Interviewer: The target is ribonuclease VapC from Actinomycetota: MIVVGASVLVPALVDDGGSGALARERLLASDVHVPALADVEVLSAVRRAVLAGRLPAQRGAEALEDWSELTVERYPHLPLLPRAWQLRESVSAYDAQYVALAELLGVPLVTADARLSRAPGLRCAVDLLS

The starting minibinder is: PQTPEELIAELKAKYGPSDDVYLAGYLFYKEAMERAPEEQKDAAYDLWWEAYRDLVARYRAWKASQ

Predicted structure:
Amino acid sequence: MIVVGASVLVPALVDDGGSGALARERLLASDVHVPALADVEVLSAVRRAVLAGRLPAQRGAEALEDWSELTVERYPHLPLLPRAWQLRESVSAYDAQYVALAELLGVPLVTADARLSRAPGLRCAVDLLS
Amino acid sequence: PQTPEELIAELKAKYGPSDDVYLAGYLFYKEAMERAPEEQKDAAYDLWWEAYRDLVARYRAWKASQ
Repeated sequence: MIVVGASVLVPALVDDGGSGALARERLLASDVHVPALADVEVLSAVRRAVLAGRLPAQRGAEALEDWSELTVERYPHLPLLPRAWQLRESVSAYDAQYVALAELLGVPLVTADARLSRAPGLRCAVDLLS
Repeated sequence: PQTPEELIAELKAKYGPSDDVYLAGYLFYKEAMERAPEEQKDAAYDLWWEAYRDLVARYRAWKASQ
């Protein structure tokens, strides 16, 4: 059981290279848990890639379909807000939802963002995917 | 006068039986912060967080056994 950040989810869906392969392998190894916000973060990243010309629109549509078909447990934001507020000086509001969820569940947060892996005051294990 | 430990134990019993453990945990938080005296709010918060994590862990263990 793991909480997975968007920095891992997005390559798993759209990256045909080594980063994508590593991310997909990690997702298949464990039950995936995310704040509901992950849906919007995946959408936003895919949208940016398509509008920038880095990803064909059809590939973007397929990535979102693949995301919708993944077995992922989604969690509401409001109950995470008190802990996310405590973290306001260490991490972004978006990252704080993932961190607070991992702390609540007592599971690792898997991320490809090295800055998050070094953030002070976290009460969960952080597994940096590299 | 009620200690933070007594307050949180009371509220854990009140909110623990719930169909929605996550919402119940938030309502538990709100009442804990409303009732704790200002000088005890930090202690009440820490005790609430540990109680909430315990409620979630018990719920998930129960759910996995179904």

Designer: Every structure and binding outcome here is a computed prediction, not an experimental measurement.

Interviewer: Is the binder's L23V mutant going to bind the target worse?

Designer: Yes, it is predicted to bind worse. Position 23, in the binder's second helix, only grazes target P79, whether it holds leucine or valine, so the contacts don't explain the drop. Valine's branched side chain may suit the helix less well. The starting design remains the parent, meaning the best design so far, on which each mutant is built.

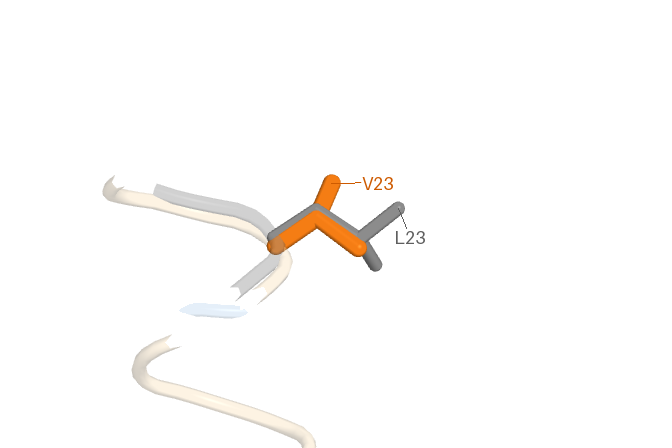
L23V is shown with the old side chain gray and the new one orange; target residues, blue in close-ups, are too distant to appear here. Each close-up shows one of several predicted models, with close polar atoms joined by dashes; some don't hold up in repeat predictions, and the text doesn't count them.

Interviewer: True or false: Y29M/R53K and the parent bind about equally.

Designer: False; the mutant's predicted binding is weaker. In the parent, binder Y29 rests on target P82, while R53, in the binder's third helix, lies against target L104 and hydrogen-bonds to the backbone of E103. The mutant has no reliable placement on the target, and neither mutation can be singled out.

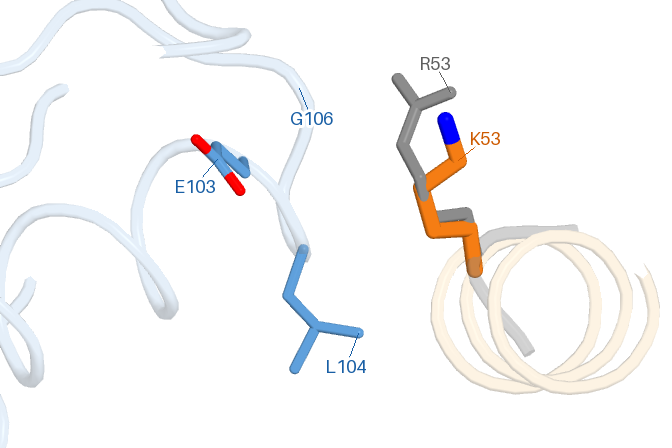
R53K is shown beside target E103, L104 and G106.

Interviewer: Is W49M worth making?

Designer: Probably not; binding is predicted to fall sharply. Binder W49 spreads its rings across target R83, E103 and L104. The mutant's contacts are uncertain, but a thin, flexible methionine probably cannot cover that surface as tryptophan does.

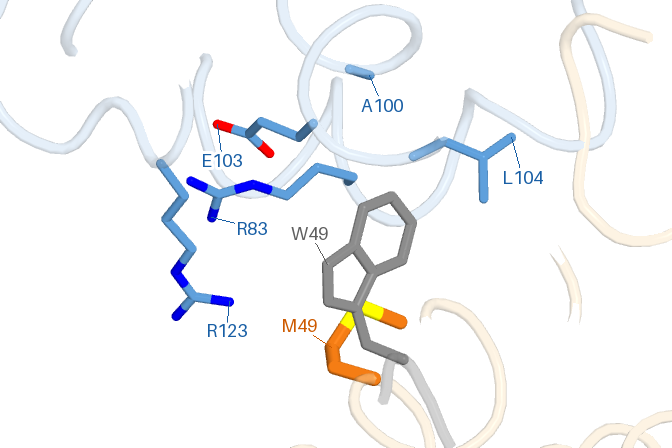
W49M is overlaid on the parent's pose, with target R83, A100, E103, L104 and R123.

Interviewer: Would Y52G/R53K/R60K/K63N leave binding unaffected?

Designer: No, predicted binding drops a long way. Binder Y52 and R53 both lean on target L104. Binder R60 and K63 form salt bridges with target E73, and the arginine also touches target M1 and hydrogen-bonds to Y75. Glycine removes a ring and asparagine a charge, but with no dependable mutant complex, the loss can't be apportioned.

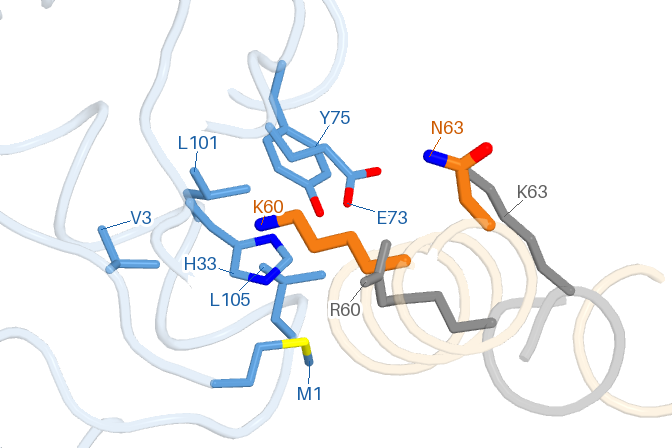
R60K and K63N are overlaid on the parent's pose, near target M1, H33, E73 and Y75.

Interviewer: How should Y45L/Y52L/R60H/K63N rank against the parent?

Designer: Far below it in predicted binding. Binder Y45 sits against target P82 and Q86, hydrogen-bonding to Q86 and the backbone of R83. Leucine's side chain cannot make those bonds, and the other mutations alter the residues facing target L104 and E73. How this mutant would sit is unclear, as is which change matters most.

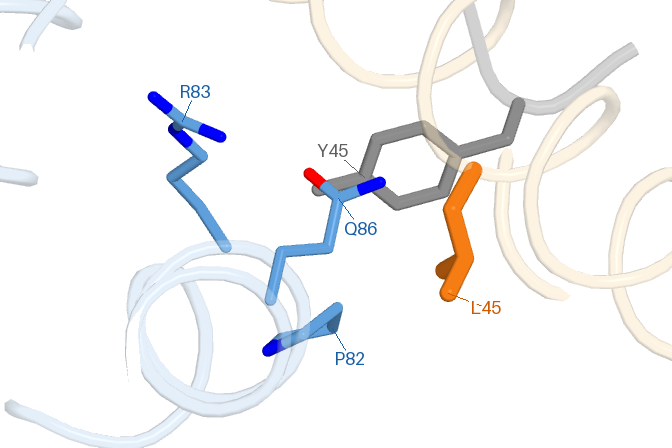
Y45L is shown with target P82, R83 and Q86.

Interviewer: What happens to binding with Y22H?

Designer: It is predicted to decrease greatly. Y22, in the binder's second helix, nestles against target Y75, P79 and L104. No trustworthy arrangement emerges for the mutant, but histidine is smaller and more polar, which plausibly suits this largely hydrophobic patch poorly.

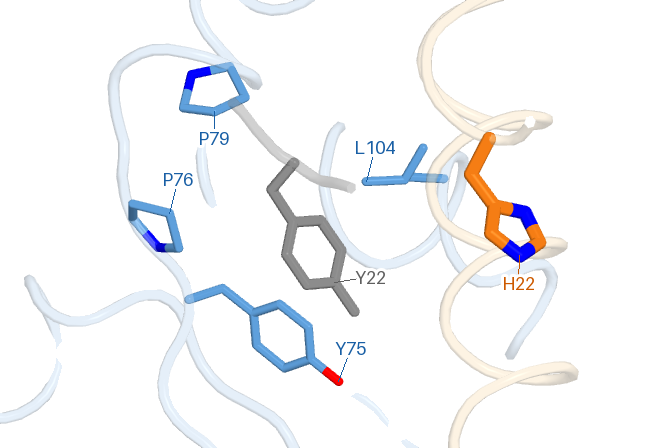
Y22H is overlaid on the parent's pose, with target Y75, P76, P79 and L104.

Interviewer: Is Y29K/R53H going to bind worse?

Designer: Yes, far worse in the prediction. A charged lysine replaces the ring resting on target P82, and a shorter histidine replaces the arginine reaching target E103 and L104. Either could contribute, and the new contacts can't be read with confidence.

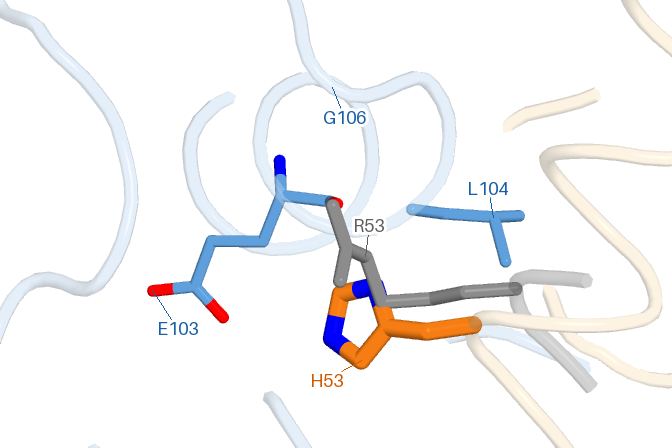
R53H is overlaid on the parent's pose, beside target E103, L104 and G106.

Interviewer: True or false: R53L alone binds about as well as the parent.

Designer: False; it is predicted to bind much worse. Leucine cannot make arginine's hydrogen bond to the backbone of target E103. Without a reliable mutant complex, though, I can't tell whether the trouble is losing that bond or accommodating a branched, hydrophobic side chain there.

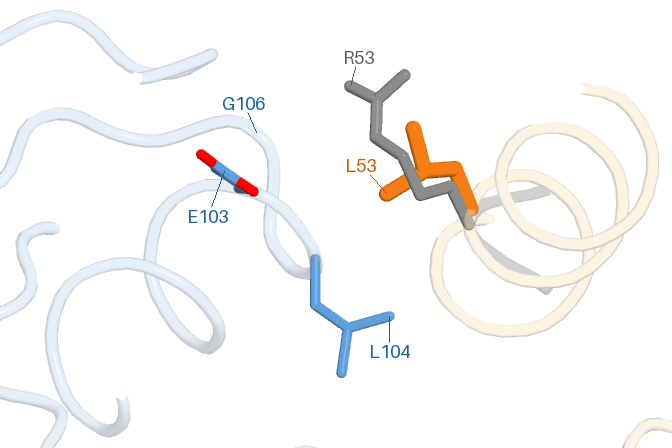
R53L is overlaid on the parent's pose, beside target E103, L104 and G106.

Interviewer: Is Y29L/D46Y/W49Y/R60Y worth trying?

Designer: Probably not; a steep fall in binding is expected. It shrinks the side chains facing target P82 and the R83, E103 and L104 patch, and removes a charge paired with target E73. Binder D46 only brushes target R123 in the parent. The mutant's placement is unresolved, so no single cause stands out.

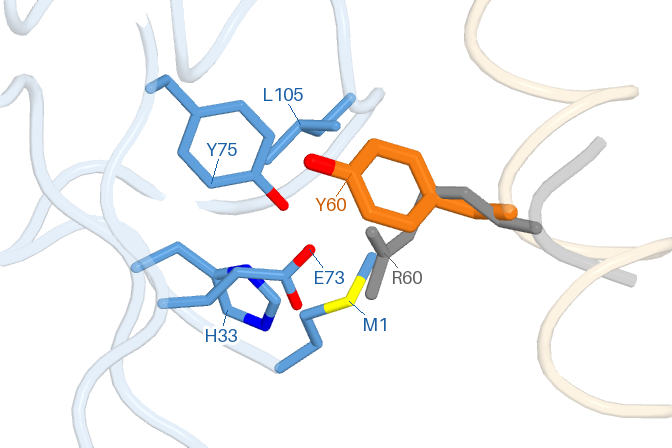
R60Y is overlaid on the parent's pose, near target M1, H33, E73, Y75 and L105.

Interviewer: Would D46Y by itself leave binding unaffected?

Designer: No, modelled binding drops heavily, with no convincing fit to the target. The light contact with target R123 hardly explains so large an effect. Perhaps aspartate's negative charge helps near that arginine, or tyrosine is too bulky.

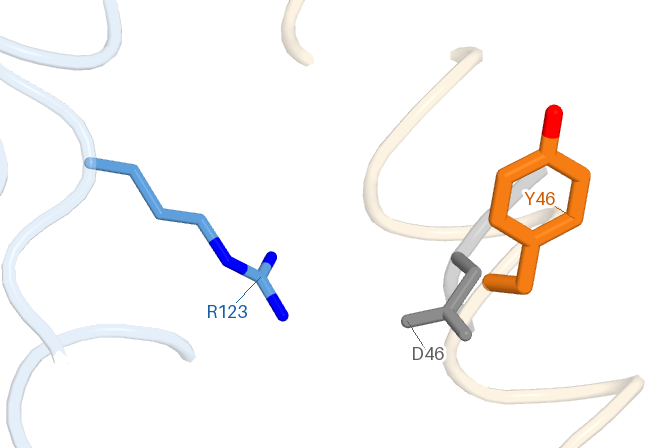
D46Y is overlaid on the parent's pose, next to target R123.

Interviewer: Where does Y26G/Y29H/Y52I/R60E rank against the parent?

Designer: Its predicted binding is far lower. Binder Y26 covers target L78, P79 and P82, and glycine leaves no side chain to do that. The rings facing target P82 and L104 also change, and R60E could repel target E73. These are only possibilities, since the mutant can't be placed reliably.

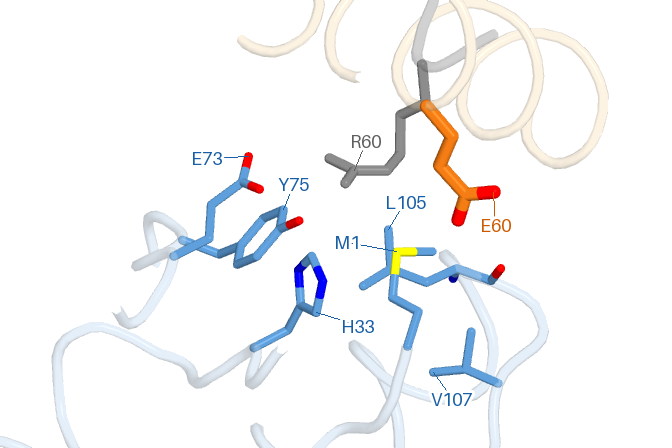
R60E is overlaid on the parent's pose, near target M1, H33, E73 and Y75.

Interviewer: Suppose the mutation is Y45Q. What happens?

Designer: Predicted binding increases greatly. Glutamine stays against target Q86 and trades tyrosine's hydrogen bonds for one to the backbone of target P82. Binder D46 gains a hydrogen bond to target Q86 and a salt bridge with R123, while binder W49 picks up target A100. The change may let these neighbours settle closer. This mutant becomes the parent.

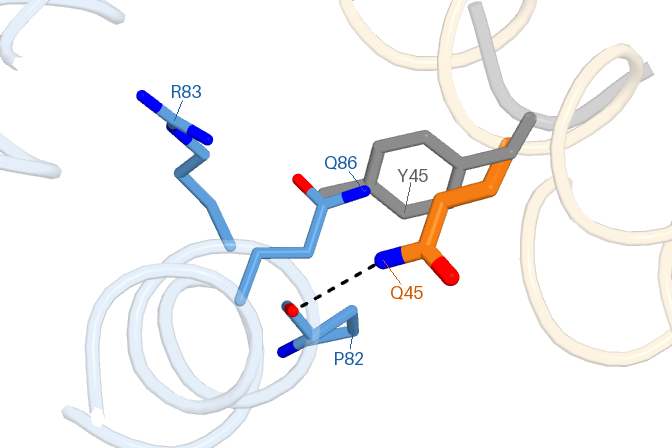
Y45Q is shown with target P82, R83 and Q86.

Interviewer: Is K12R/Q45F/A51V/Y52F going to bind worse than that parent?

Designer: No, it is predicted to bind better. Binder F45 lies against target P82 and Q86, and binder F52 keeps the contacts with target P79 and L104 that tyrosine has in the parent. Binder positions 12 and 51 make no lasting target contact. Binder Y22 exchanges target L104 for P76, and binder D46 loses both new interactions. Nonpolar rings plausibly suit the proline and leucine surfaces, but no mutation is isolated. All four carry forward.

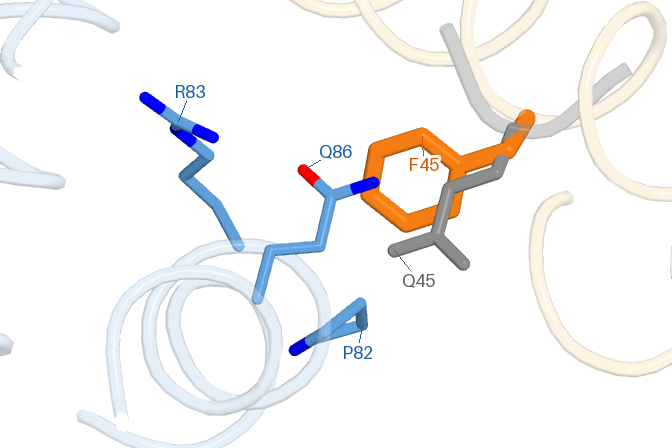
Q45F is shown with target P82, R83 and Q86.

Interviewer: True or false: Q2K/Y22F/F45W/W49R binds about as well as the new parent.

Designer: False; computed binding is far weaker, and the complex is uncertain. Binder Q2, in a loop, has no regular target contact, but the other three positions all put rings on the target. Arginine at 49 might be unwelcome beside positively charged target R83, though this combination cannot establish that.

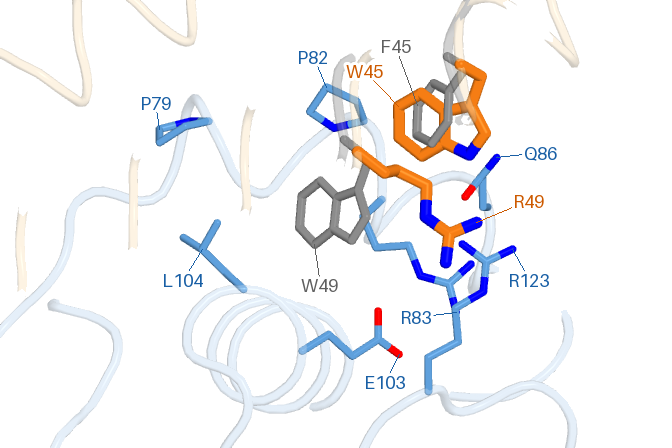
F45W and W49R are overlaid on the parent's pose, near target P82, R83, Q86, E103 and L104.

Interviewer: Is Y15H/Y22F/Y26F/F45W worth it?

Designer: Probably not; binding is predicted to fall a great deal. Yet binder F22 still meets target Y75 and P76, and binder F26 still covers target L78, P79 and P82. Binder W45 adds target R83 to P82 and Q86, and position 15, in the first helix, has no persistent target contact either way. The contacts don't account for this loss.

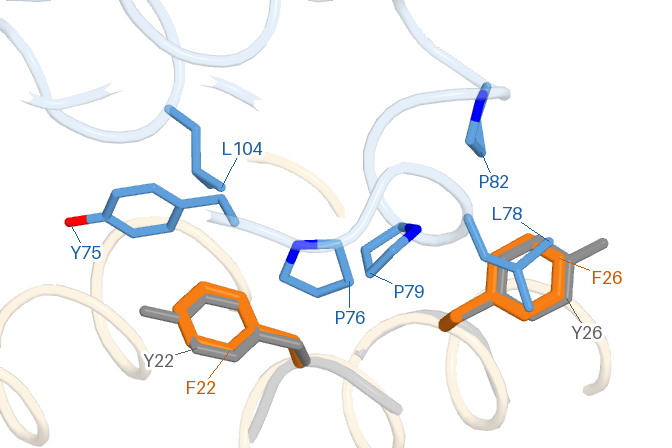
Y26F and Y22F are shown with target Y75, P76, L78, P79, P82 and L104.

Interviewer: Is it true that Y26R/F45L leaves binding unaffected?

Designer: No, expected binding drops sharply. Binder R26 keeps only target L78, and binder L45 only target Q86. Binder D46 regains its bonds to target Q86 and R123, and binder W49 reaches target A100, but these apparently can't make up for the packing lost on target P79 and P82.

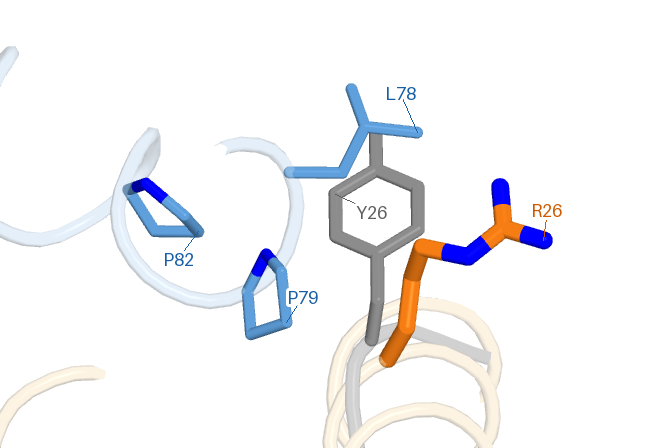
Y26R is shown with target L78, P79 and P82.

Interviewer: How should V51A/R53G rank against the parent?

Designer: Above it in predicted binding. Position 51 returns to alanine, still without a steady target contact. Glycine gives up the hydrogen bond to target E103 and only skims L104. Meanwhile binder F45 gains target R83, binder D46 forms a salt bridge with target R123, and binder W49 gains target A100. Removing bulk may let the helix seat better, though neither mutation is tested alone. Arginine's hydrogen bond appears dispensable here, and this mutant becomes the parent.

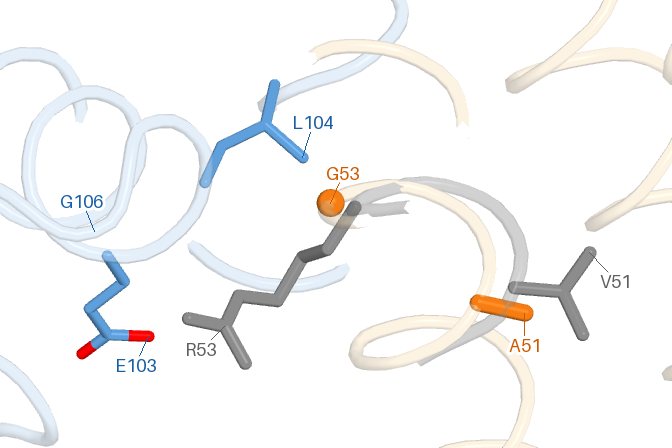
R53G and V51A are shown with target E103, L104 and G106.

Interviewer: What happens if F45I/F52I/V56L/R60H goes in?

Designer: Predicted binding decreases steeply. Isoleucines replace the ring on target P82, R83 and Q86 and the ring on target P79 and L104. Binder V56, also against target L104, grows larger, and histidine is unlikely to reproduce arginine's bonds to target E73 and Y75. With no credible mutant complex, the cause stays open.

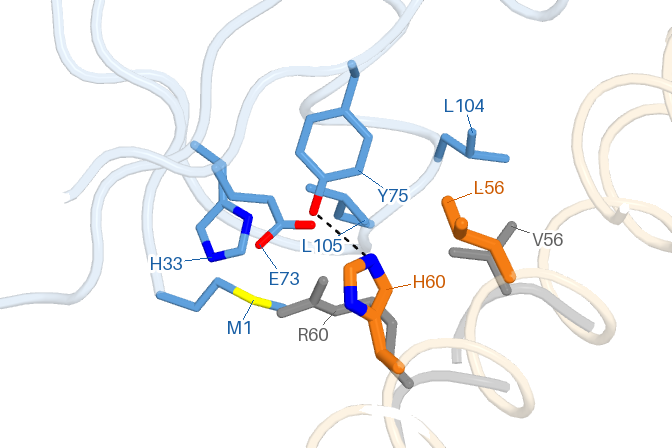
R60H and V56L are shown with target M1, H33, E73, Y75, L104 and L105.

Interviewer: Is Y22F/W49R going to bind worse?

Designer: Yes, much worse by prediction. Binder Y22 rests on target Y75 and P76. Binder W49 spans target R83, A100, E103 and L104, and hydrogen-bonds to E103. The new contacts are uncertain. Losing tryptophan's broad face would fit the W49M result, but every mutant containing Y22F also fares badly, so either could matter.

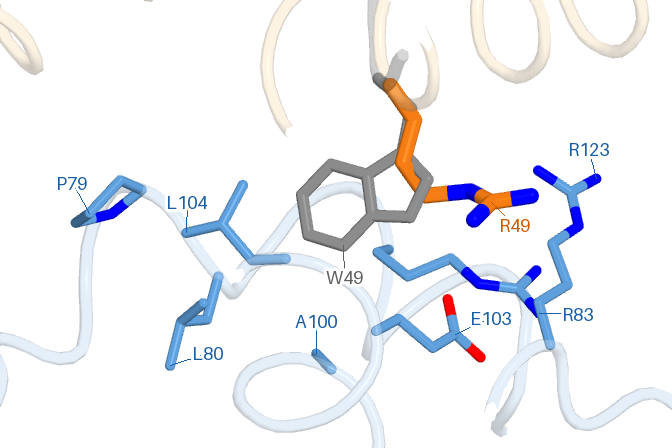
W49R is overlaid on the parent's pose, near target R83, A100, E103, L104 and R123.

Interviewer: Which design is best overall?

Designer: The one carrying K12R/Y45F/Y52F/R53G relative to the start, with far better predicted binding and a confidently modelled interface: PQTPEELIAELRAKYGPSDDVYLAGYLFYKEAMERAPEEQKDAAFDLWWEAFGDLVARYRAWKASQ

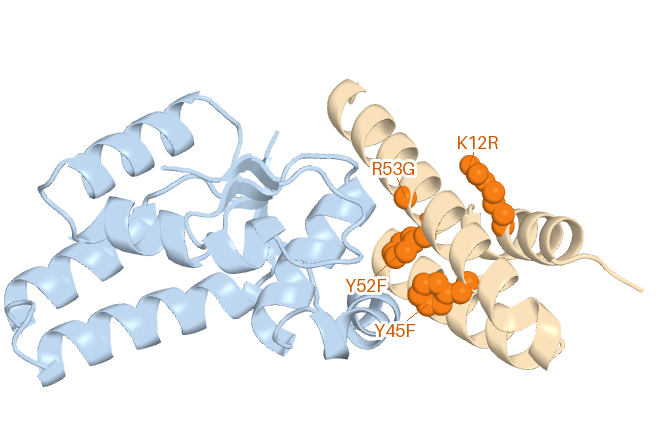
The whole final complex is shown with the target pale blue, the binder pale orange and side chains that differ from the start as orange spheres.

Interviewer: What does this target want from a binder?

Designer: The predictions favor an aromatic face built from two helices. On the binder's second helix, tyrosines at 22, 26 and 29 cover target Y75, P76, L78, P79 and P82. On the third, binder W48 meets target P82, binder W49 spans target R83, A100, E103 and L104, and binder F52 and V56 add hydrophobic packing on target L104. Single mutations support keeping Y22 and W49; the case for the others rests on contacts or combinations.

Around that face, the favored design pairs binder D46 with target R123, and binder R60 with target E73 and Y75. At binder position 45, glutamine does far better than tyrosine, and phenylalanine belongs to the best combination. At 53, the predictions favor glycine, at least alongside A51.

They disfavor histidine at 22, valine at 23, tyrosine at 46, methionine at 49 and leucine at 53, along with combinations that strip rings from the target's prolines or replace binder R60.